The target is an ATPase from Candidatus Manganitrophus noduliformans, or possibly one domain of it. The site combines strands and loops with a short stretch of helix, and mixes hydrophobic and charged side chains.

Target sequence: MRKPGGERITHWLGLQKEYLHDTYKARGKPASPTVCPECGAIFRRGRWSWGVRPAGANEESCPACHRIRDRYPAGILHLSGPFFKAHKEEILNLVRHKEAEAKREHPLCRIMTVAEDEFGVIVTTTDTHLPRRIGEALWHAYHGELDLHYGQDPRLIRMNWKA

Starting 88-residue minibinder: SREMIENIKEVLKFMEENPPPEYKEALKEIVKEFEELIDKFAESPGENKEKYLEKVEELKKKAQGVDEDQRIDLIVLLMMLEGLIENQ

Computed backbone of the complex, before any changes:
């Protein structure tokens, strides 16, 4: 996030809240306990966590594995600029490290894809918080410009980091 | 799914109707080709998978020619369609 002087908020034109959200709006919550057969995350007492698989648990894909299968992101991080290009592998290693930290604490926080374009790298995530967490880590480590985009719906977020 | 396809089309229509002025013609061309790809895929989802994926990559390259915000949105939408095609 930017330090004092105001928050820069740019409308995310082109992607609508309802468009990205409704595909994963399930009727009701999974039964407790439920295990995601793809990743092993456990739904219990209203939350997903890591742990030992409970005996007799139901099986249902967690929201993160659903999004990964469908390539339907909840968050976007764009990395660009001449410093990024010069230090690409180092910066992407930090990105993966921050994902690993977040995933240990919150099973649904994952990177989905890392796609190159001519100007940089687009990272998509299964949650709305990971782009900010990574962007802030990059800003603290290297400075540069950090620009947070909100759509008309706060559930849709894009973090831009340029250095 | 059909719902995701309709949502992609709604976003594309919004982009075409609200383009940054200097990218209006480039964006119009990309959106037209994207919508044509969607329509062909919707008519024959299990056929021509390689041809659909090749067109996705072509459109990703064309997206490099528009502004940053539209480019990122287009690439994300193309990755979503790519997932639908690959799951066929």
């Amino acid at each position: 996030m930017r330090k004092p002087g105001g928050e820069r908020i740019t409308h995310w034109l082109g992607l609508q809240k309802e468009y990205l959200h409704d595909t994963y709006k399930a009727r009701g919550k999974p039964a407790s306990p439920t295990v995601c057969p793809e990743c092993g995350a456990i739904f219990r007492r209203g939350r997903w966590s890591w742990g030992v698989r409970p005996a007799g648990a139901n099986e249902e894909s967690c929201p993160a594995c659903h999004r990964i299968r469908d390539r339907y992101p909840a968050g976007i991080l764009h990395l660009s600029g001449p410093f990024f290009k010069a230090h690409k592998e180092e910066i992407l290693n930090l990105v993966r490290h921050k994902e690993a930290e977040a995933k240990r604490e919150h099973p649904l926080c994952r990177i989905m894809t890392v796609a190159e374009d001519e100007f940089g790298v687009i990272v998509t995530t299964t949650d709305t918080h990971l782009p900010r967490r990574i962007g802030e880590a990059l800003w603290h480590a290297y400075h540069g410009e950090l620009d947070l985009h909100y759509g008309q719906d706060p559930r849709l977020i894009r973090m831009n980091w340029k250095a | 799914s059909r719902e995701m396809i309709e949502n992609i089309k709604e976003v594309l229509k919004f982009m075409e109707e609200n383009p940054p002025p200097e990218y209006k013609e480039a964006l119009k061309e990309i959106v037209k080709e994207f919508e044509e790809l969607i329509d062909k895929f919707a008519e024959s989802p299990g056929e021509n998978k390689e041809k659909y994926l090749e067109k996705v990559e072509e459109l990703k390259k064309k997206a490099q020619g528009v502004d940053e915000d539209q480019r990122i949105d287009l690439i994300v939408l193309l990755m979503m369609l790519e997932g639908l095609i690959e799951n066929q």

Every structure and effect described here is a computational prediction, not a measurement. Each trial makes one mutation in the running best binder, and only improvements are carried forward.

Trial 1. Does E to K at position 82 make the binder stick better to the target?

Result: No, predicted binding stays roughly where it was. This helix 4 residue loses its salt bridge to target R71, while binder M79 gains contact with target A115. The bridge seems dispensable here, or its loss is offset.

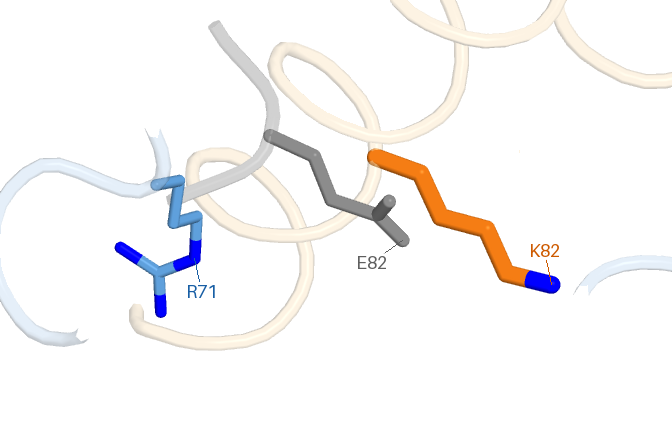
E to K at position 82 beside target R71, with the old side chain gray, the new one orange and target residues blue. These views use one predicted model apiece and draw its polar contacts as dashes; some don't hold up in repeat predictions, and the text doesn't count them.

Trial 2. Is the effect of I to A at position 72 on affinity positive, negative, or null?

Result: Negative, by prediction. From helix 4, isoleucine rests against target H78, I122 and R158. Alanine reaches only R158 and the binder shifts, suggesting that a methyl group cannot fill this patch of the strands.

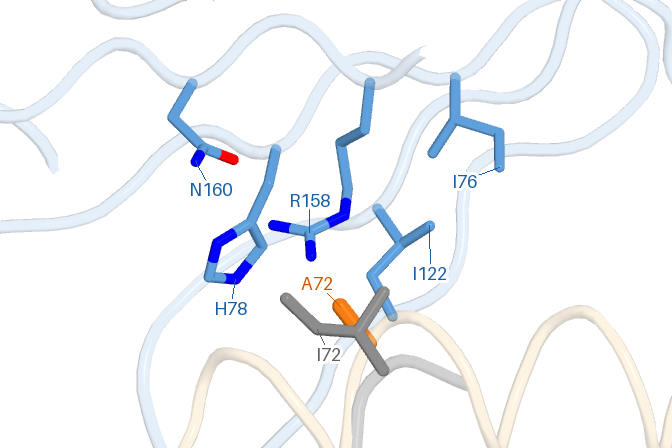
I to A at position 72, with target H78, I122 and R158.

Trial 3. If built, would a variant with E to A at position 86 outbind the running best?

Result: Probably not; they are predicted to be even. Helix 4 loses a salt bridge to target R71. The pose moves, bringing binder F14 to target Q152 and binder D69 to target H149, which may compensate.

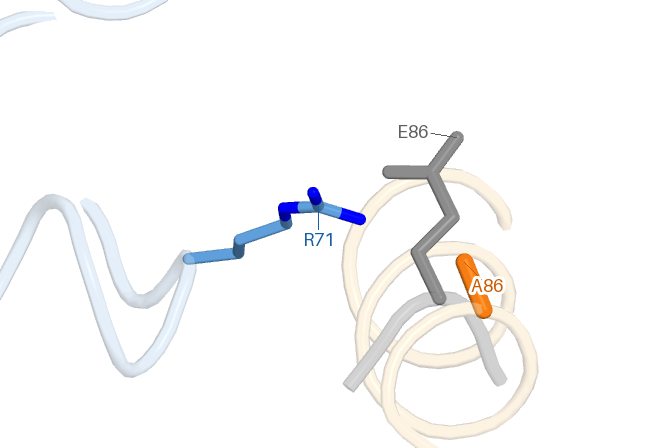
E to A at position 86, with target R71.

Trial 4. Does F to K at position 14 tighten binding?

Result: Yes, predicted binding improves, and the mutation is kept. Phenylalanine in helix 1 lies against target L13, whereas lysine only grazes target Q152 and P154. The binder resettles: its E10 forms a salt bridge with target R155, its N7 meets the same arginine, and its V11 trades target L15 for Q152. The gain probably comes from this rearrangement more than from lysine's own contacts.

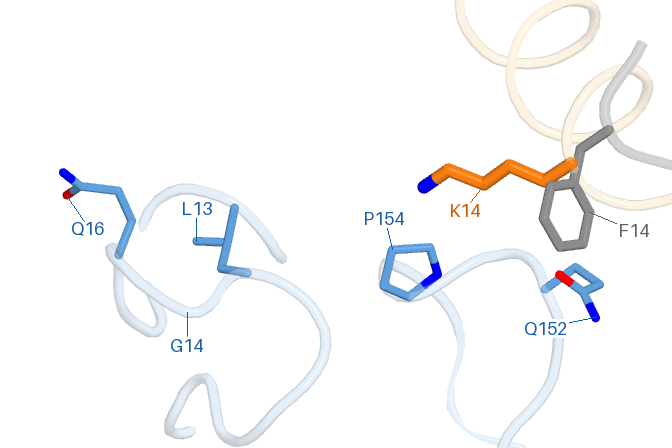
F to K at position 14, with target L13, Q152 and P154.

Trial 5. Is G to Q at position 83 positive, negative, or null for affinity?

Result: Strongly negative in the prediction. Glutamine presses on target R71, which the helix 4 glycine hardly reaches, and binder E86 loses its bridge to that arginine. A long side chain may crowd this spot.

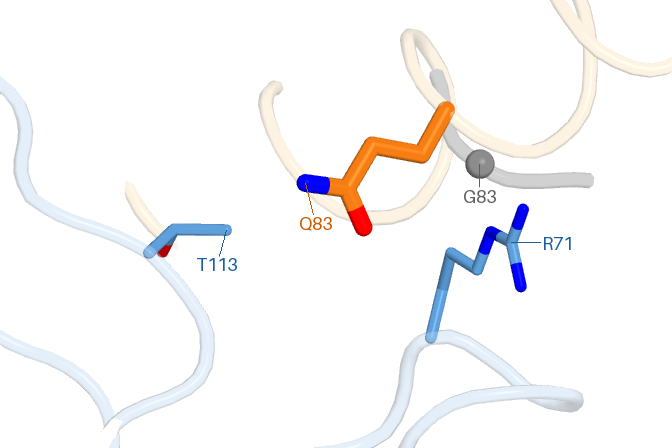
G to Q at position 83, with target R71 and T113.

Trial 6. Would E to Q at position 82 beat the running best?

Result: Probably not; it is predicted to fall short. Both side chains only brush target R71, so contacts do not explain the drop. Lost charge is an incomplete answer, since lysine is tolerated here in the starting design.

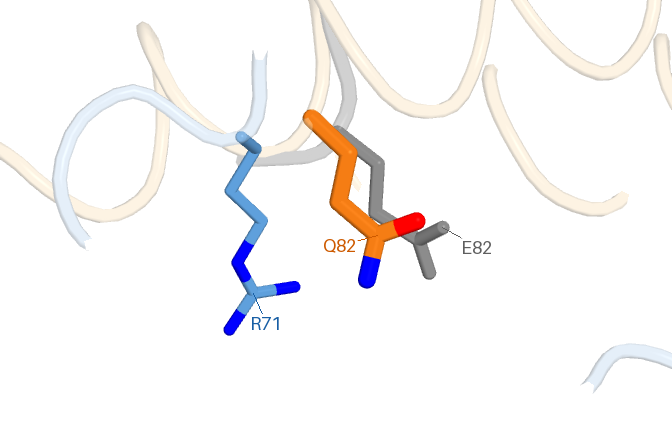
E to Q at position 82, with target R71.

Trial 7. Does K to Q at position 14 help the binder hold on?

Result: No, predicted binding weakens. Glutamine sits loosely by target L13 and G14, and the pose shifts, undoing the helix 1 contacts with target R155 and Q152. This supports the idea that lysine acts through the pose.

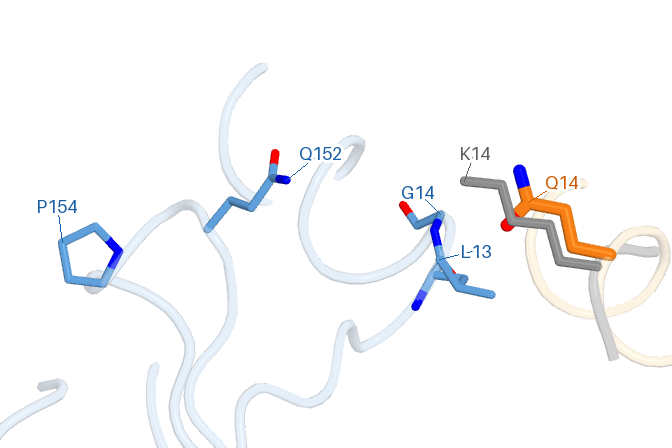
K to Q at position 14, with target L13, G14, Q152 and P154.

Trial 8. What effect does G to A at position 83 have on affinity?

Result: A negative one, as modelled. The added methyl meets target R71, but nothing else changes. The contacts do not show why alanine is costly in this design.

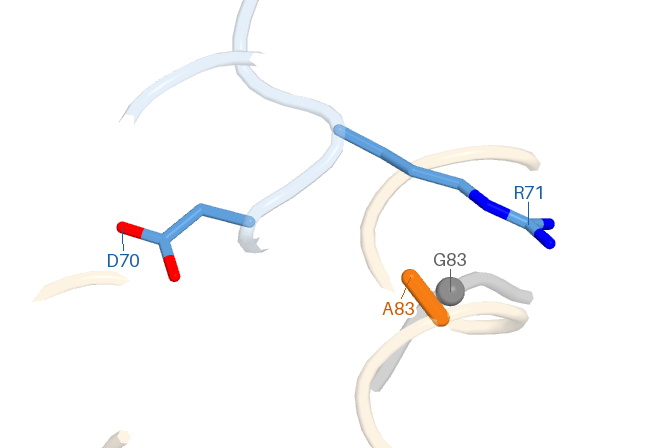
G to A at position 83, with target D70 and R71.

Trial 9. Would a binder carrying I to E at position 72 outdo the running best?

Result: Probably not; it is predicted to fall far short. The binder can no longer be placed reliably on the target. Isoleucine covers target H78, I122 and R158, and burying a carboxylate there is probably costly, even beside an arginine.

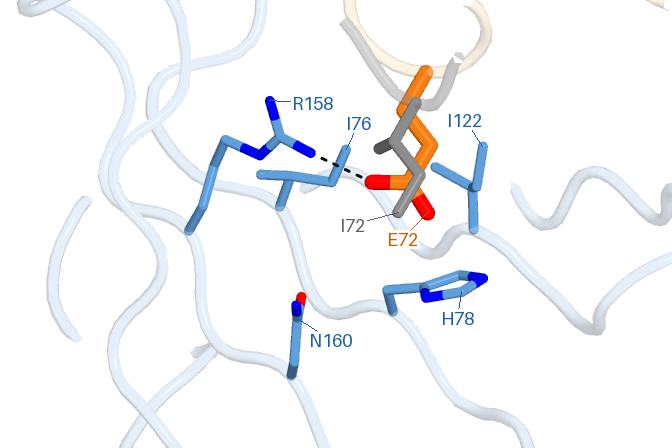
I to E at position 72, with target H78, I122 and R158.

Trial 10. Does E to D at position 86 improve binding?

Result: No, predicted binding is about the same. Aspartate is shorter but still forms the salt bridge with target R71.

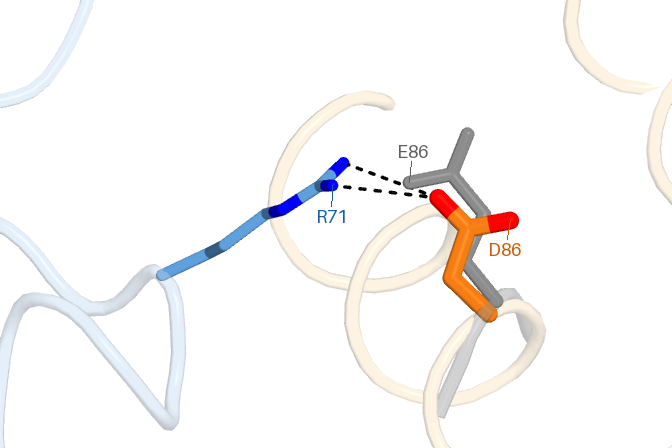
E to D at position 86, with target R71.

Trial 11. Is the effect of G to Y at position 83 positive, negative, or null?

Result: Negative, with a large predicted loss. Tyrosine lies against target R71 and hydrogen bonds to the backbone of target R69. These added contacts do not explain the loss, but as with glutamine, bulk may keep helix 4 from seating well.

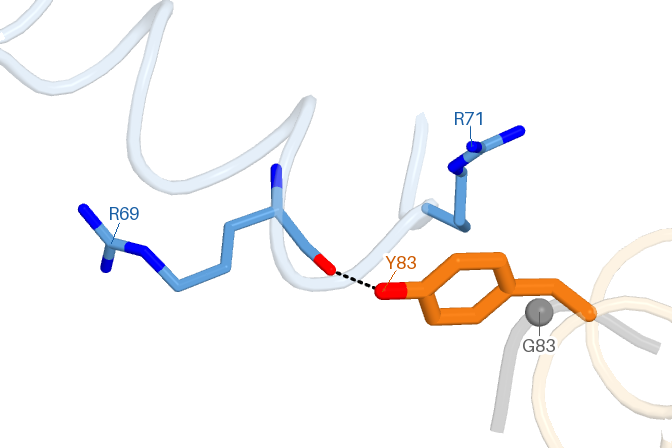
G to Y at position 83, with target R69 and R71.

Trial 12. If built, would a variant with M to Q at position 79 beat the running best?

Result: Most likely, yes; predicted binding improves, and the mutation is kept. In helix 4, methionine's contact with target A115 gives way to a hydrogen bond with target T113, whose hydroxyl plausibly suits an amide. Binder D69 and V76 also gain contacts with target H149 and P73 respectively, although binder D73 loses a salt bridge to target R158.

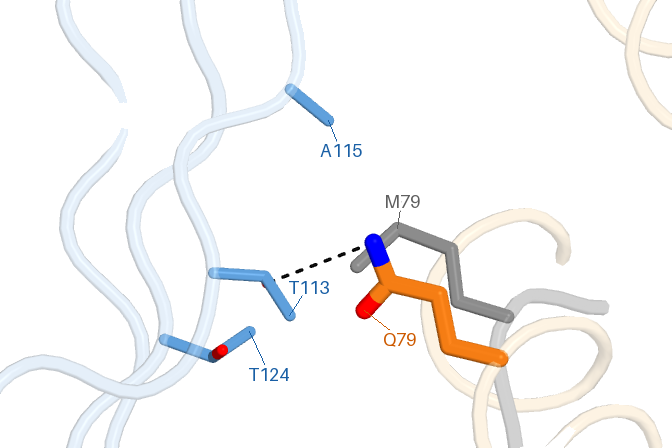
M to Q at position 79, with target T113, A115 and T124.

Trial 13. Does R to D at position 71 make the binder stick better?

Result: No, predicted binding worsens. The binder's helix 4 arginine forms a salt bridge with target D117. Aspartate retains contact with target F119 but sets a negative charge beside D117, probably turning attraction into repulsion.

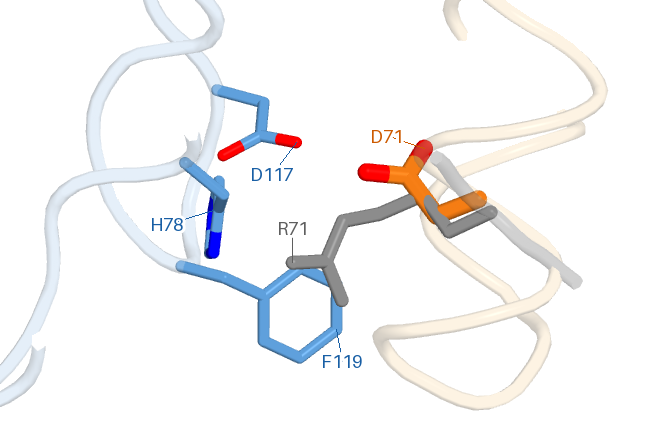
R to D at binder position 71, with target D117 and F119.

Trial 14. Is N to D at position 87 positive, negative, or null for affinity?

Result: Negative, as computed. At the end of helix 4, a hydrogen bond to the backbone of target R69 is exchanged for a salt bridge with target R71. Asparagine can donate a hydrogen bond and aspartate cannot, which may matter more than another charge pair.

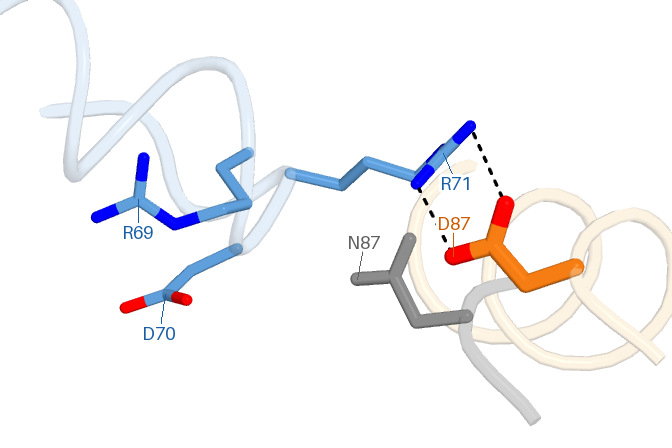
N to D at position 87, with target R69, D70 and R71.

Trial 15. Would E to D at position 10 outbind the running best?

Result: Probably not; they are expected to be even. The shorter acid in helix 1 loses the salt bridge to target R155, suggesting that this bridge alone contributes little.

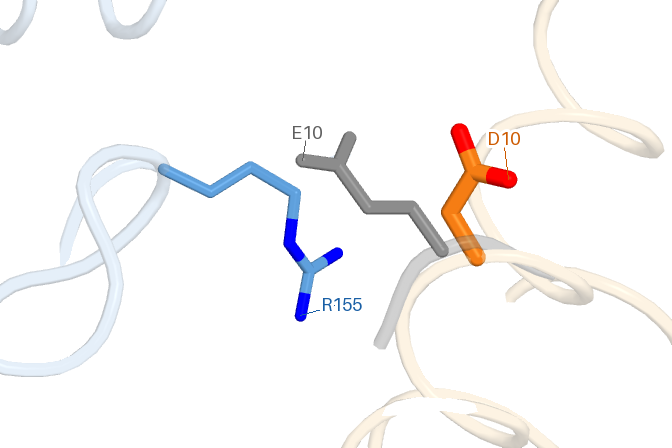
E to D at position 10, with target R155.

Trial 16. Does V to Y at position 11 strengthen binding?

Result: No, predicted binding weakens. This helix 1 residue keeps contact with target D153 but swaps target Q152 for L156. Binder M15 and D73 also lose target Q152, and binder E10 nears the like-charged target D153. The ring appears to disturb its neighbours.

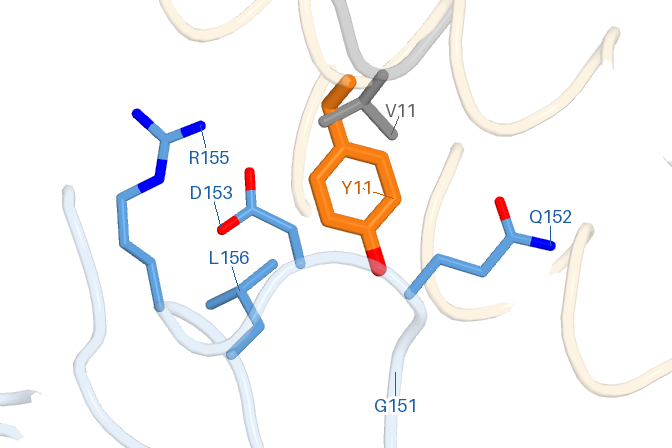
V to Y at position 11, with target Q152, D153 and L156.

Trial 17. In the current running best, is G to A at position 83 positive, negative, or null?

Result: Positive, by prediction, and the mutation is kept. Alanine nestles against target D70 and R71 as the pose shifts. Binder Q79 gains contact with target R71 and binder Q64 with target E118, while helix 1 gives up contacts with target R155 and Q152. Only binder Q79 distinguishes this sequence from that of trial 8, so alanine's benefit appears to depend on that glutamine, one helical turn away.

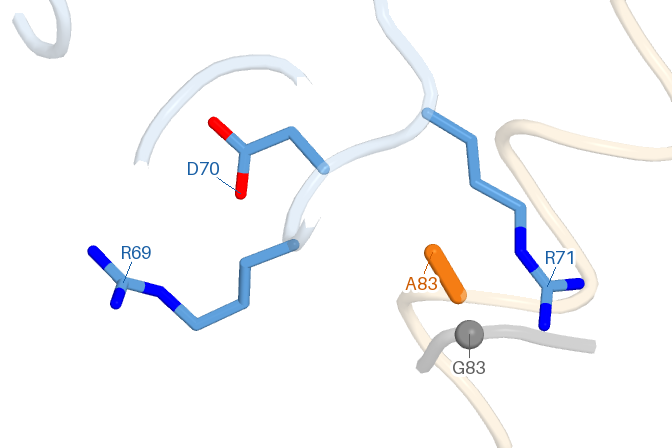
G to A at position 83, with target R69, D70 and R71.

Trial 18. Would a variant with K to E at position 51 beat the running best?

Result: Probably not; predicted binding is level. Neither side chain at this helix 3 position makes lasting contact with the target, which likely explains why reversing the charge matters little.

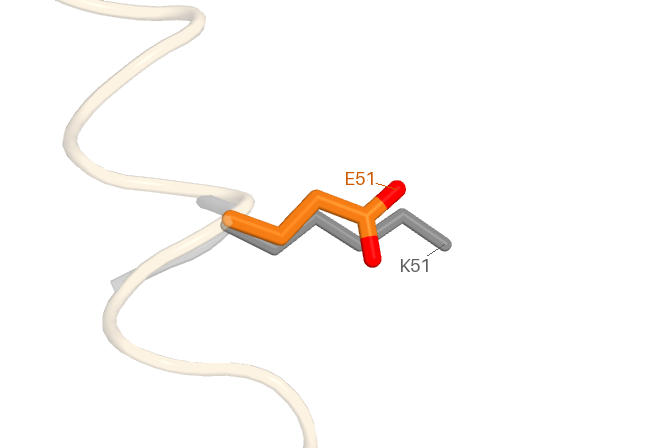
K to E at position 51, with no target residue close enough to draw.

The best design carries F to K at position 14, M to Q at position 79 and G to A at position 83. It is predicted to bind far better than the start, with a confidently modelled interface.

Final sequence: SREMIENIKEVLKKMEENPPPEYKEALKEIVKEFEELIDKFAESPGENKEKYLEKVEELKKKAQGVDEDQRIDLIVLLQMLEALIENQ

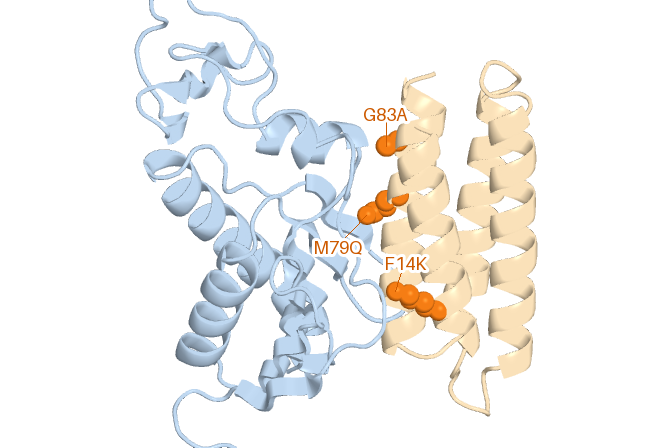
The final complex, with the target pale blue, the binder pale orange and the side chains that differ from the start as orange spheres.

The predictions favor an interface carried mainly by binder helix 4. Its centre is hydrophobic: I72 covers target H78, I122 and R158, alongside binder I75, V76, L77 and M80, which are untested. Around it, polar groups have specific partners: binder R71 with target D117, binder Q79 with target T113, and binder N87 with the backbone of target R69. Position 83 needs to stay small, with alanine favored over glycine only alongside Q79. In helix 1, lysine is preferred at 14 and valine over tyrosine at 11.

The changes to avoid are a small or acidic residue at 72, bulk at 83, aspartate at 71 or 87, and glutamine at 82. Positions 10, 51 and 86 tolerate the substitutions tried, even where a salt bridge is lost.